The target is a DUF2441 domain-containing protein from bacteria, and the sequence shown may be one domain of it.

Target: MFAYHVITDKPIQLGKQMIFDKTHHNGVYKRVYDKIEIVNDIYKNPTKYNSDSLEYSVMVALRELALEEVRLEKYPAYPSRMSCLYVSKTLKEADDWGKYFAEIGRPTYSIAKLEIKGSCFVL

Starting binder, a 69-residue minibinder and the first template: GEDEYDDDYEDDDSNEPMLDALDKPLDSATILKFIRGTSTEAKEAIQKVLEESANNPSFMPVSGEVTVQ

Backbone model:
Amino acid sequence: MFAYHVITDKPIQLGKQMIFDKTHHNGVYKRVYDKIEIVNDIYKNPTKYNSDSLEYSVMVALRELALEEVRLEKYPAYPSRMSCLYVSKTLKEADDWGKYFAEIGRPTYSIAKLEIKGSCFVL
Amino acid sequence: GEDEYDDDYEDDDSNEPMLDALDKPLDSATILKFIRGTSTEAKEAIQKVLEESANNPSFMPVSGEVTVQ
């Protein structure tokens, strides 16, 4: 399968090979892990916490773990949001993302065309 | 590193389709109800968001081997 990804940090080498499997830790994983101590306490003692008092970054981490828990139960064949690569199916969709980055003042280097040999759940 | 893309994307507002999936139906109260095990509606809301995120062609998750062309 071919797909597109906006490069925002630094140029990437043509022919570079990467593996995104369940042992991969992406930026979503890192966001959850940064909050793992408080998140673990909330899971152990959920009645101790009030929904009105949760810091936004903690709420995001809890949300990601809830999504992963349901994925493992209902759709274990879906890619994990914490270990996947996010791509656009078309060049136009990737270009729209690049324009959005420019609007918010973020630099972009290019749009990479990728060949993907693996799982994708967009039909 | 082999995962450079993910760090830049997942820490940014650039993940707008994923943020939309997280923000619309899944607030703090819903997530805590799910964690407490007190709401089947909370579990159903989480499942729906997961399904919609997995089928979004603008920002779809993929796994496996990836080669830059």

Every structure and every effect on binding described here was computed, so these are presumably reasonable guesses from a structure prediction model, not measurements.

Step 1 combined two edits in the binder's N-terminal loop, Y5L and E10G. Y5 packed on the target's M18, while E10 had no steady contact. Introduced into the binder, the pair gave a predicted affinity that was conserved, and the template stayed as it was. Neither L5 nor G10 held a steady contact. The loop probably had little at stake here, since losing the tyrosine's one contact cost nothing visible.

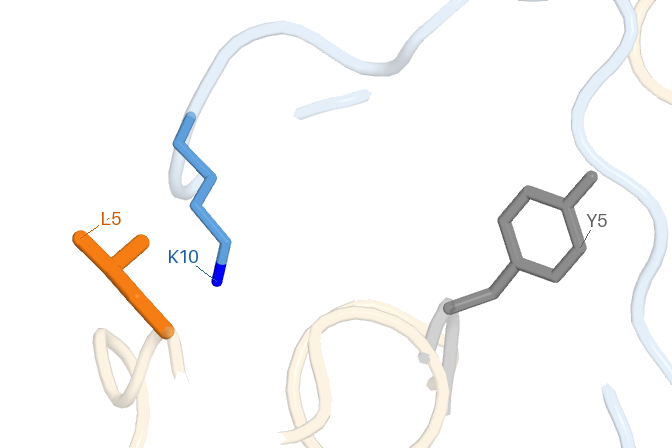
Y5L, with the old side chain in gray (old binder laid onto the new pose), the new one in orange and the target's K10 in blue. Throughout, dashed lines are the polar contacts of just the one model drawn; the text follows the consensus of the predictions, so the two can differ.

Step 2 tried Y9S in the same loop and N56V in the loop after helix 3. Y9 only grazed the target's H5, and N56 touched nothing steadily. Affinity of the binder for the target following Y9S and N56V, with the template as reference, was predicted to be maintained, so neither edit was carried forward. S9 and V56 made no steady contacts either, which fits two positions that contributed little to begin with.

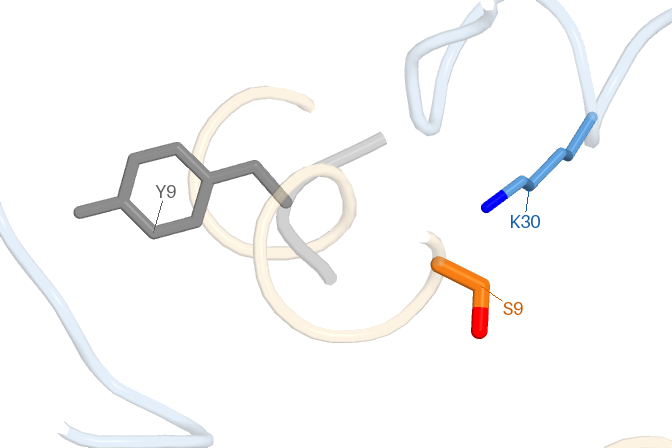
Y9S, with the old binder laid onto the new pose, beside the target's K30.

Step 3 paired I46V in helix 3 with M60V in the binder's strand. I46 packed on A66, L67 and V70 of a target helix. M60 paired backbone to backbone with V87 and packed on V87, K89 and V122. In the I46V, M60V variant, the binder's hold on the target was predicted to be stronger, and both edits entered the template. V46 kept all three of its neighbors. V60 kept the backbone pairing and packed on K89 and C120. The smaller nonpolar side chains evidently still suited these spots, but the contacts don't show where the gain came from.

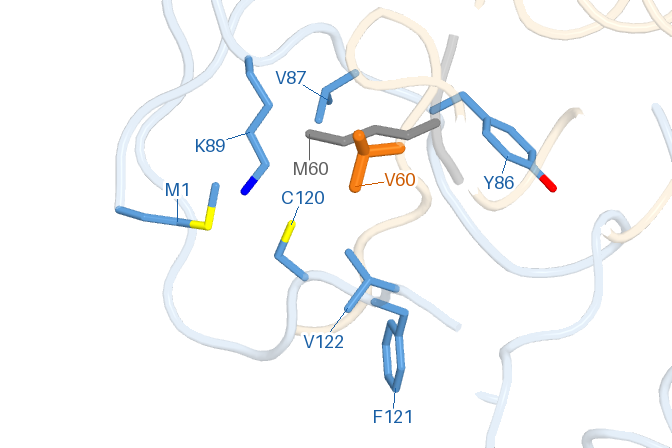
M60V, near the target's V87, K89, C120 and V122.

Step 4 made A54G at the end of helix 3 and S63Q in the strand. A54 packed on Y78 and L123. S63 paired with the backbone of S119 and packed on F121. Carrying A54G and S63Q, the binder was probably a stronger binder than the template, according to the prediction, and it became the new template. G54 only brushed Y78 and L123. Q63 kept the S119 pairing, packed on F20, D21, P79, C84 and F121, and hydrogen-bonded through its side chain to S83 and to that residue's backbone. The longer, polar glutamine likely helped by reaching S83, though A54G came with it and its share is unknown.

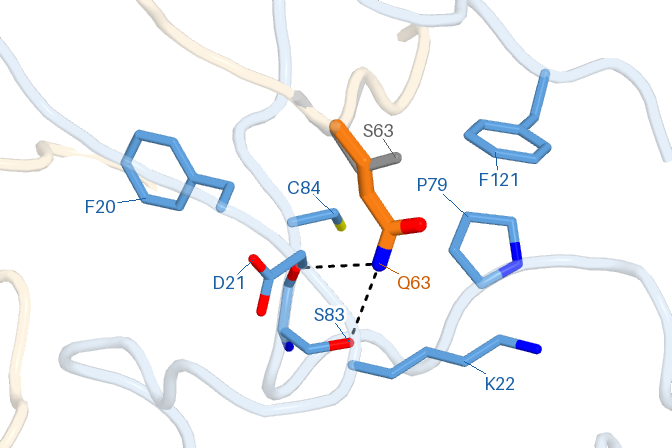
S63Q, near the target's F20, D21, P79, S83, C84 and F121.

Step 5 edited two acids in helix 1, D20E and D23A. D20 formed salt bridges with the target's R31 and R63. D23 bridged R63 and R81 and packed on R63, despite lying near the like-charged E64. With D20E and D23A introduced, binding to the target was predicted to weaken, and the template was kept. E20 hydrogen-bonded to Y56 instead of bridging the arginines, and A23 merely packed on R63. Lost charge pairing is the likely reason.

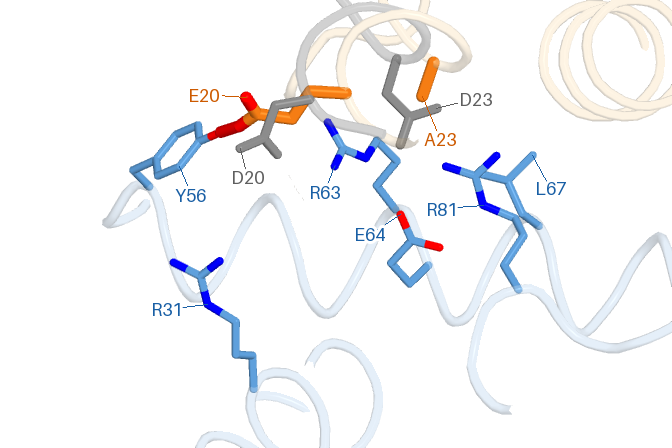
D20E and D23A, near the target's R31, Y56, R63 and R81.

Step 6 replaced neighbors in helix 1, L19D and D20T. L19 packed on V28, R81 and Y86, and D20 held its bridges to R31 and R63. Introduced into the binder, L19D and D20T gave a predicted affinity that was compromised. D19 did bridge R63, but it sat close to E64 and gave up the leucine's packing. T20 only grazed Y100 and I104. One new salt bridge probably didn't repay the lost nonpolar contacts and the two lost bridges.

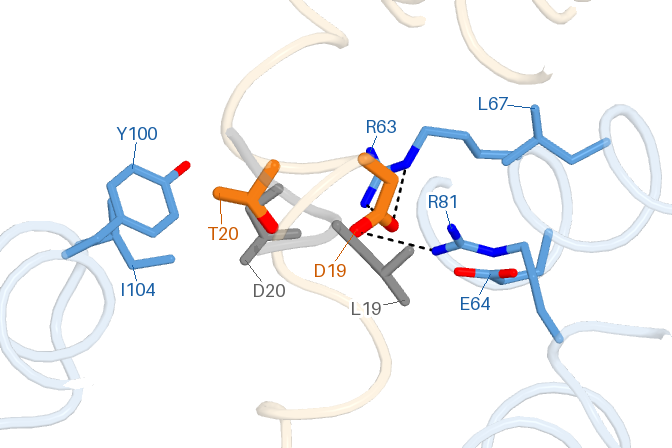
L19D and D20T, with the old binder laid onto the new pose, near the target's R63, E64, R81 and Y100.

Step 7 joined S28H in helix 2 to G64L in the strand. S28 packed on S51, and G64 paired with the backbone of F20. Affinity of the binder for the target following S28H and G64L, with the template as reference, was predicted to decrease by a large margin. H28 moved its packing to M59. L64 kept the backbone pairing and added packing on G118. The listed contacts don't explain so large a drop; a bulky side chain in place of glycine may have crowded the strand.

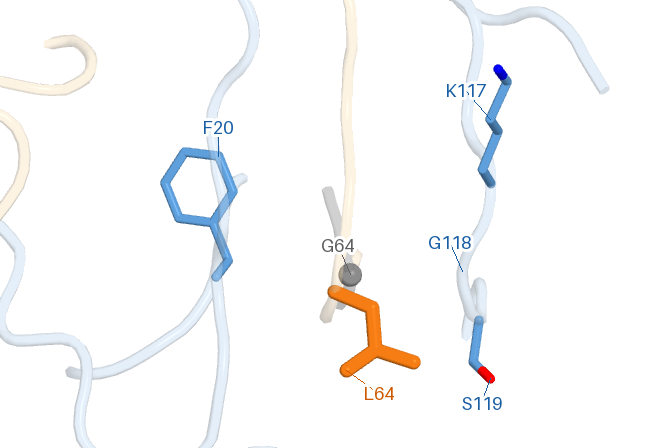
G64L, near the target's F20, K117, G118 and S119.

Step 8 tried L19Q in helix 1 and E65L in the strand. L19 packed on V28, R81 and Y86, whereas E65 met the target only by backbone pairing with K117. In the L19Q, E65L variant, the binder's hold on the target was predicted to be weaker. Q19 lost the leucine's packing and hydrogen-bonded to R31, while D20 lost its own bridge to that arginine. L65 kept its pairing and packed on Q17. A polar side chain was probably a poor stand-in for leucine at 19.

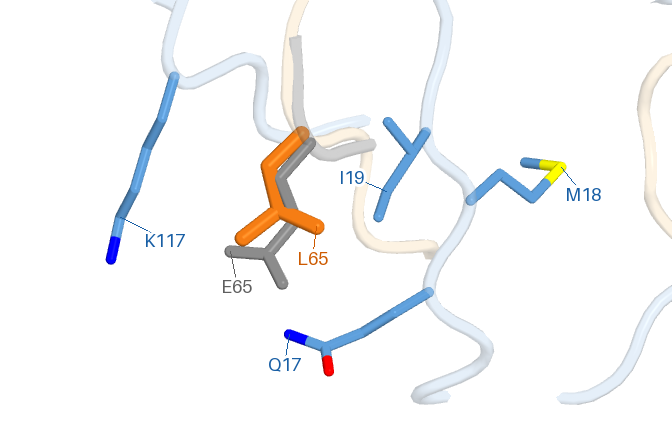
E65L, near the target's Q17, M18, I19 and K117.

Step 9 brought in two large aromatics, L26W in the loop before helix 2 and A29Y within that helix. L26 packed on R63 and L67, and A29 barely reached S51. Carrying L26W and A29Y, the binder was probably a much weaker binder than the template, by the model's estimate. W26 still packed on R63 and L67, and Y29 came no closer to S51. Their own contacts leave the loss unexplained, though the added bulk may have fitted badly.

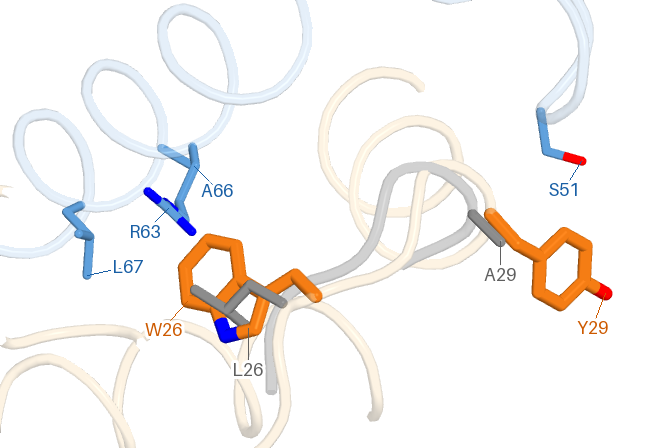
L26W and A29Y, near the target's S51, R63 and L67.

Step 10 combined A29K in helix 2 with G54I in helix 3. A29 grazed S51; G54 brushed Y78 and L123. With A29K and G54I introduced, binding to the target was predicted to weaken. This happened even though K29 packed on S51 and I54 packed on Y75 and Y78. Elsewhere, N15 lost its side-chain hydrogen bond to the backbone of C84 and its packing on L85, which may have outweighed the local gains.

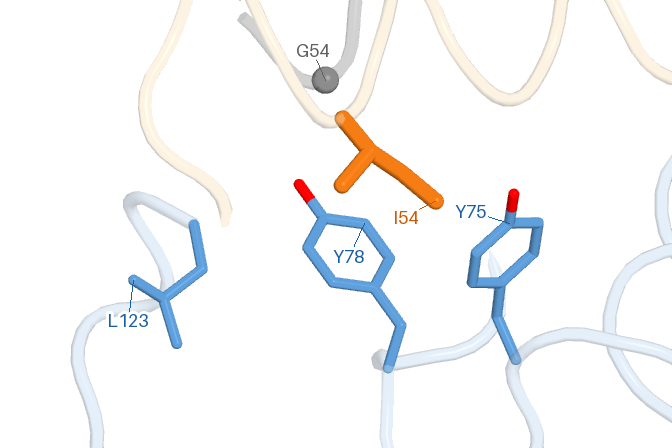
G54I, near the target's Y75, Y78 and L123.

Step 11 put nonpolar residues in the N-terminal loop, Y5I and D8F. Neither Y5 nor D8 had a steady contact in the template. Introduced into the binder, Y5I and D8F gave a predicted affinity that was compromised. I5 still touched nothing steadily, and F8 packed on H24. In helix 1, M18 lost W97 and F101, and N15 lost Y86. Why edits in the loop should have done this is not clear from the contacts.

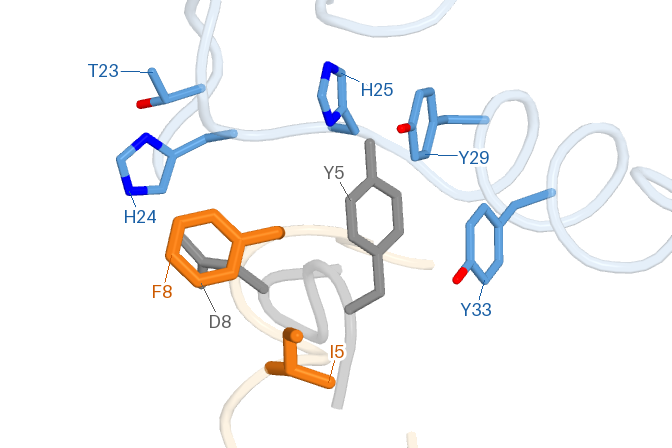
Y5I and D8F, near the target's H24 and H25.

Step 12 tested Y9I in the loop and Q63N in the strand. In this template Y9 packed on H25 and K30, and Q63 made the S83 hydrogen bonds and broad packing described in step 4. Affinity of the binder for the target following Y9I and Q63N, with the template as reference, was predicted to decrease. I9 had no steady contact. N63 kept F20, F121 and the S119 pairing, but lost S83, D21, P79 and C84. The shorter asparagine probably couldn't reach as far.

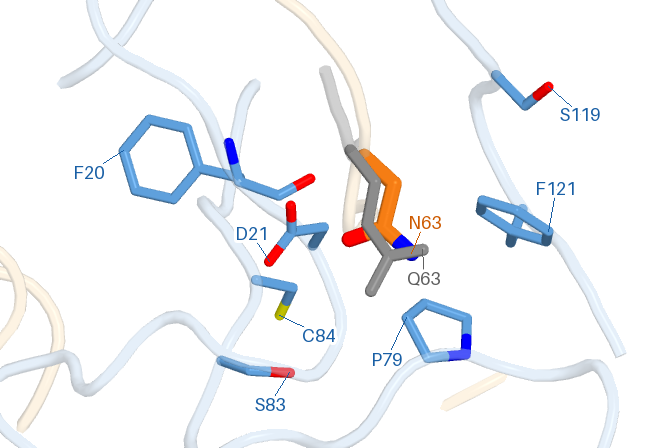
Q63N, near the target's F20, D21, P79, S83, C84 and F121.

Step 13 changed two strand residues, P61Q and V66W. P61 packed on Y78, P79, C84 and Y86 and paired with the backbone of F121. V66 paired with M18 and packed on M18, F20, L85, L114 and I116. In the P61Q, V66W variant, the binder's hold on the target was predicted to be far weaker. Q61 bonded to the backbone of P79 but lost the F121 pairing and the Y78 packing. W66 lost only F20. Tryptophan may simply have been too large for valine's place.

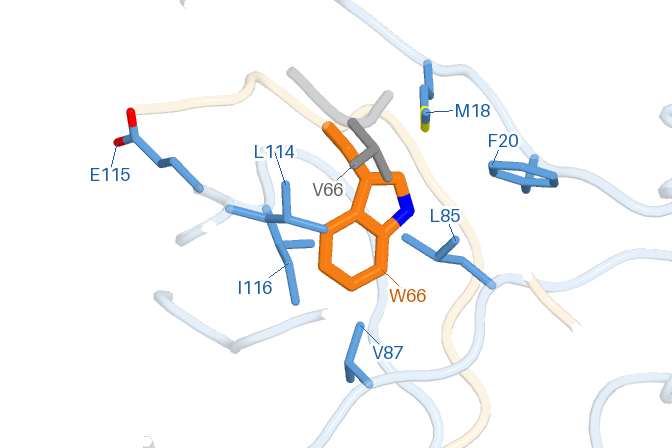
V66W, near the target's M18, F20, L85, L114 and I116.

Step 14 paired D23E in helix 1 with A29I in helix 2. D23 bridged R63 and R81, and A29 grazed S51. Carrying D23E and A29I, the binder was probably a weaker binder than the template, as modelled. E23 kept its bridge to R81 and packed on R63 and L67, but lost the bridge to R63, as did D20. I29 still only grazed S51. Length as well as charge seems to matter at 23.

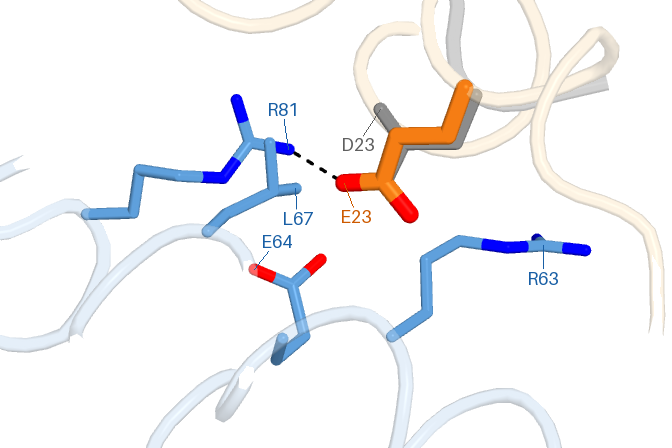
D23E, near the target's R63, E64, L67 and R81.

Step 15 made D20H in helix 1 and R36K in helix 2. D20 bridged R31 and R63; R36 packed on P46 and hydrogen-bonded to the backbone of Y49. With D20H and R36K introduced, binding to the target was predicted to weaken. H20 bonded to and packed on Y56 instead, and K36 kept only P46. Losing the acid opposite two arginines is a likely cause, with the lost Y49 bond a possible second.

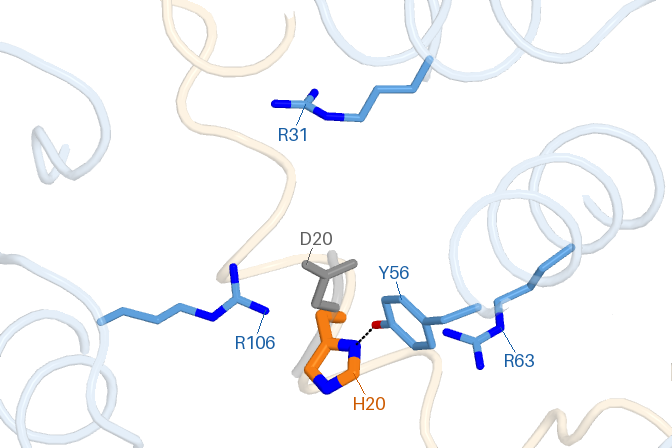
D20H, near the target's R31, Y56 and R63.

Step 16 tried D23T in helix 1 and L32E in helix 2. D23 bridged R63 and R81, and L32 packed on N50, S51 and L54. Introduced into the binder, D23T and L32E gave a predicted affinity that was severely compromised. T23 hydrogen-bonded to R63 but left R81. E32 hydrogen-bonded to S51 and lost N50 and L54. A charge probably suited leucine's place poorly.

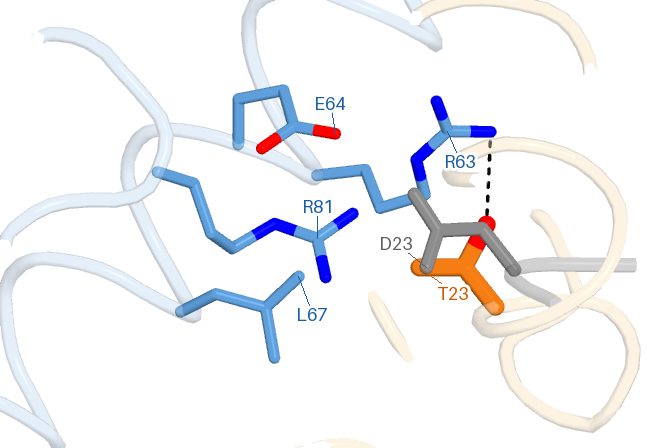
D23T, near the target's R63, E64, L67 and R81.

Step 17 made two milder swaps, L19M in helix 1 and F34V in helix 2. L19 packed on V28, R81 and Y86, and F34 on A66, E69 and V70. Affinity of the binder for the target following L19M and F34V, with the template as reference, was predicted to decrease. M19 lost V28, and V34 kept only A66. The smaller valine likely covered less of the target helix.

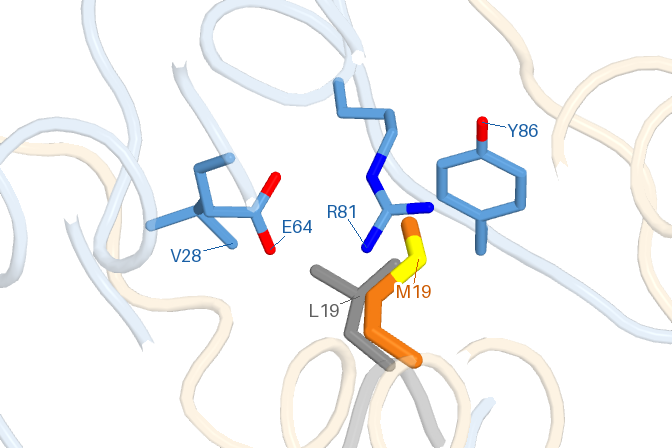
L19M, near the target's V28, R81 and Y86.

Step 18 combined Y5V in the loop with L19G in helix 1. Y5 had no steady contact, and L19 packed on V28, R81 and Y86. In the Y5V, L19G variant, the binder's hold on the target was predicted to be weaker. V5 touched nothing steadily, and G19 barely met R63. Glycine has no side chain to replace the leucine's packing, the likeliest reason for the loss.

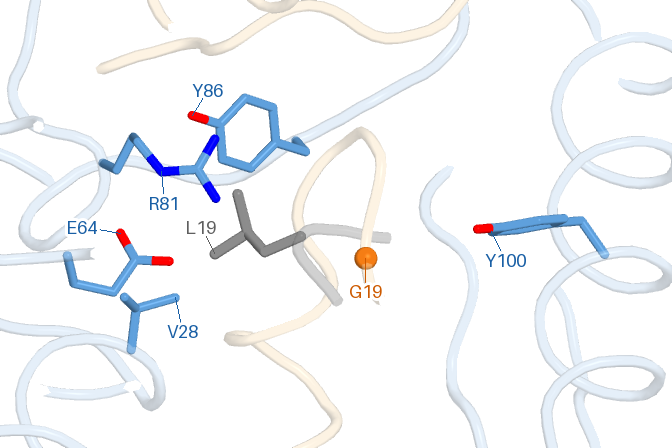
L19G, near the target's V28, R81, Y86 and Y100.

The best design was therefore the template from step 4, carrying I46V, M60V, A54G and S63Q. It was predicted to bind far more strongly than the starting binder.

Final binder: GEDEYDDDYEDDDSNEPMLDALDKPLDSATILKFIRGTSTEAKEAVQKVLEESGNNPSFVPVQGEVTVQ

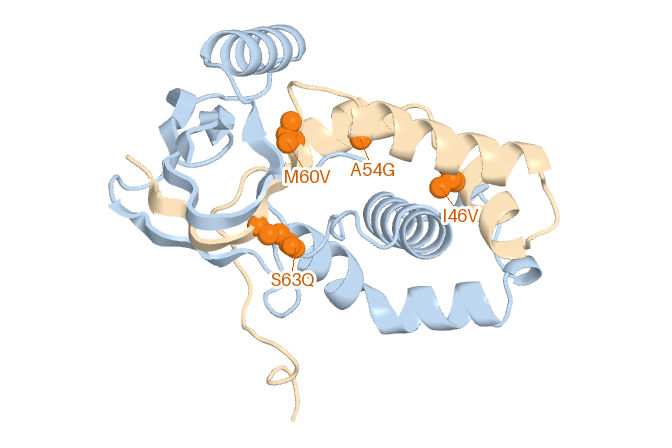
The whole final complex, with the target in pale blue, the binder in pale orange and the side chains that differ from the start as orange spheres.

Because every step paired two edits, these lessons are what the predictions favor, not isolated effects. In helix 1, they favor aspartate at 20 and 23, facing R31, R63 and R81; every replacement tried at either position came with weaker predicted binding, including glutamate. Position 19 favors leucine against V28, R81 and Y86, over polar residues, glycine and even methionine. Helices 2 and 3 want nonpolar side chains at 32, 34 and 46, with phenylalanine at 34 and valine accepted at 46. Position 29 is best left small.

The strand from 60 to 68 pairs its backbone with the target's strands. It favors valine at 60 and 66, proline at 61, glycine at 64 and a glutamine at 63 long enough to reach S83. The things to avoid are bulk at 64 and 66, charge at 32 and the loss of the acids facing the arginines. Position 5 teaches little, since its side chain had no steady contact in the later template.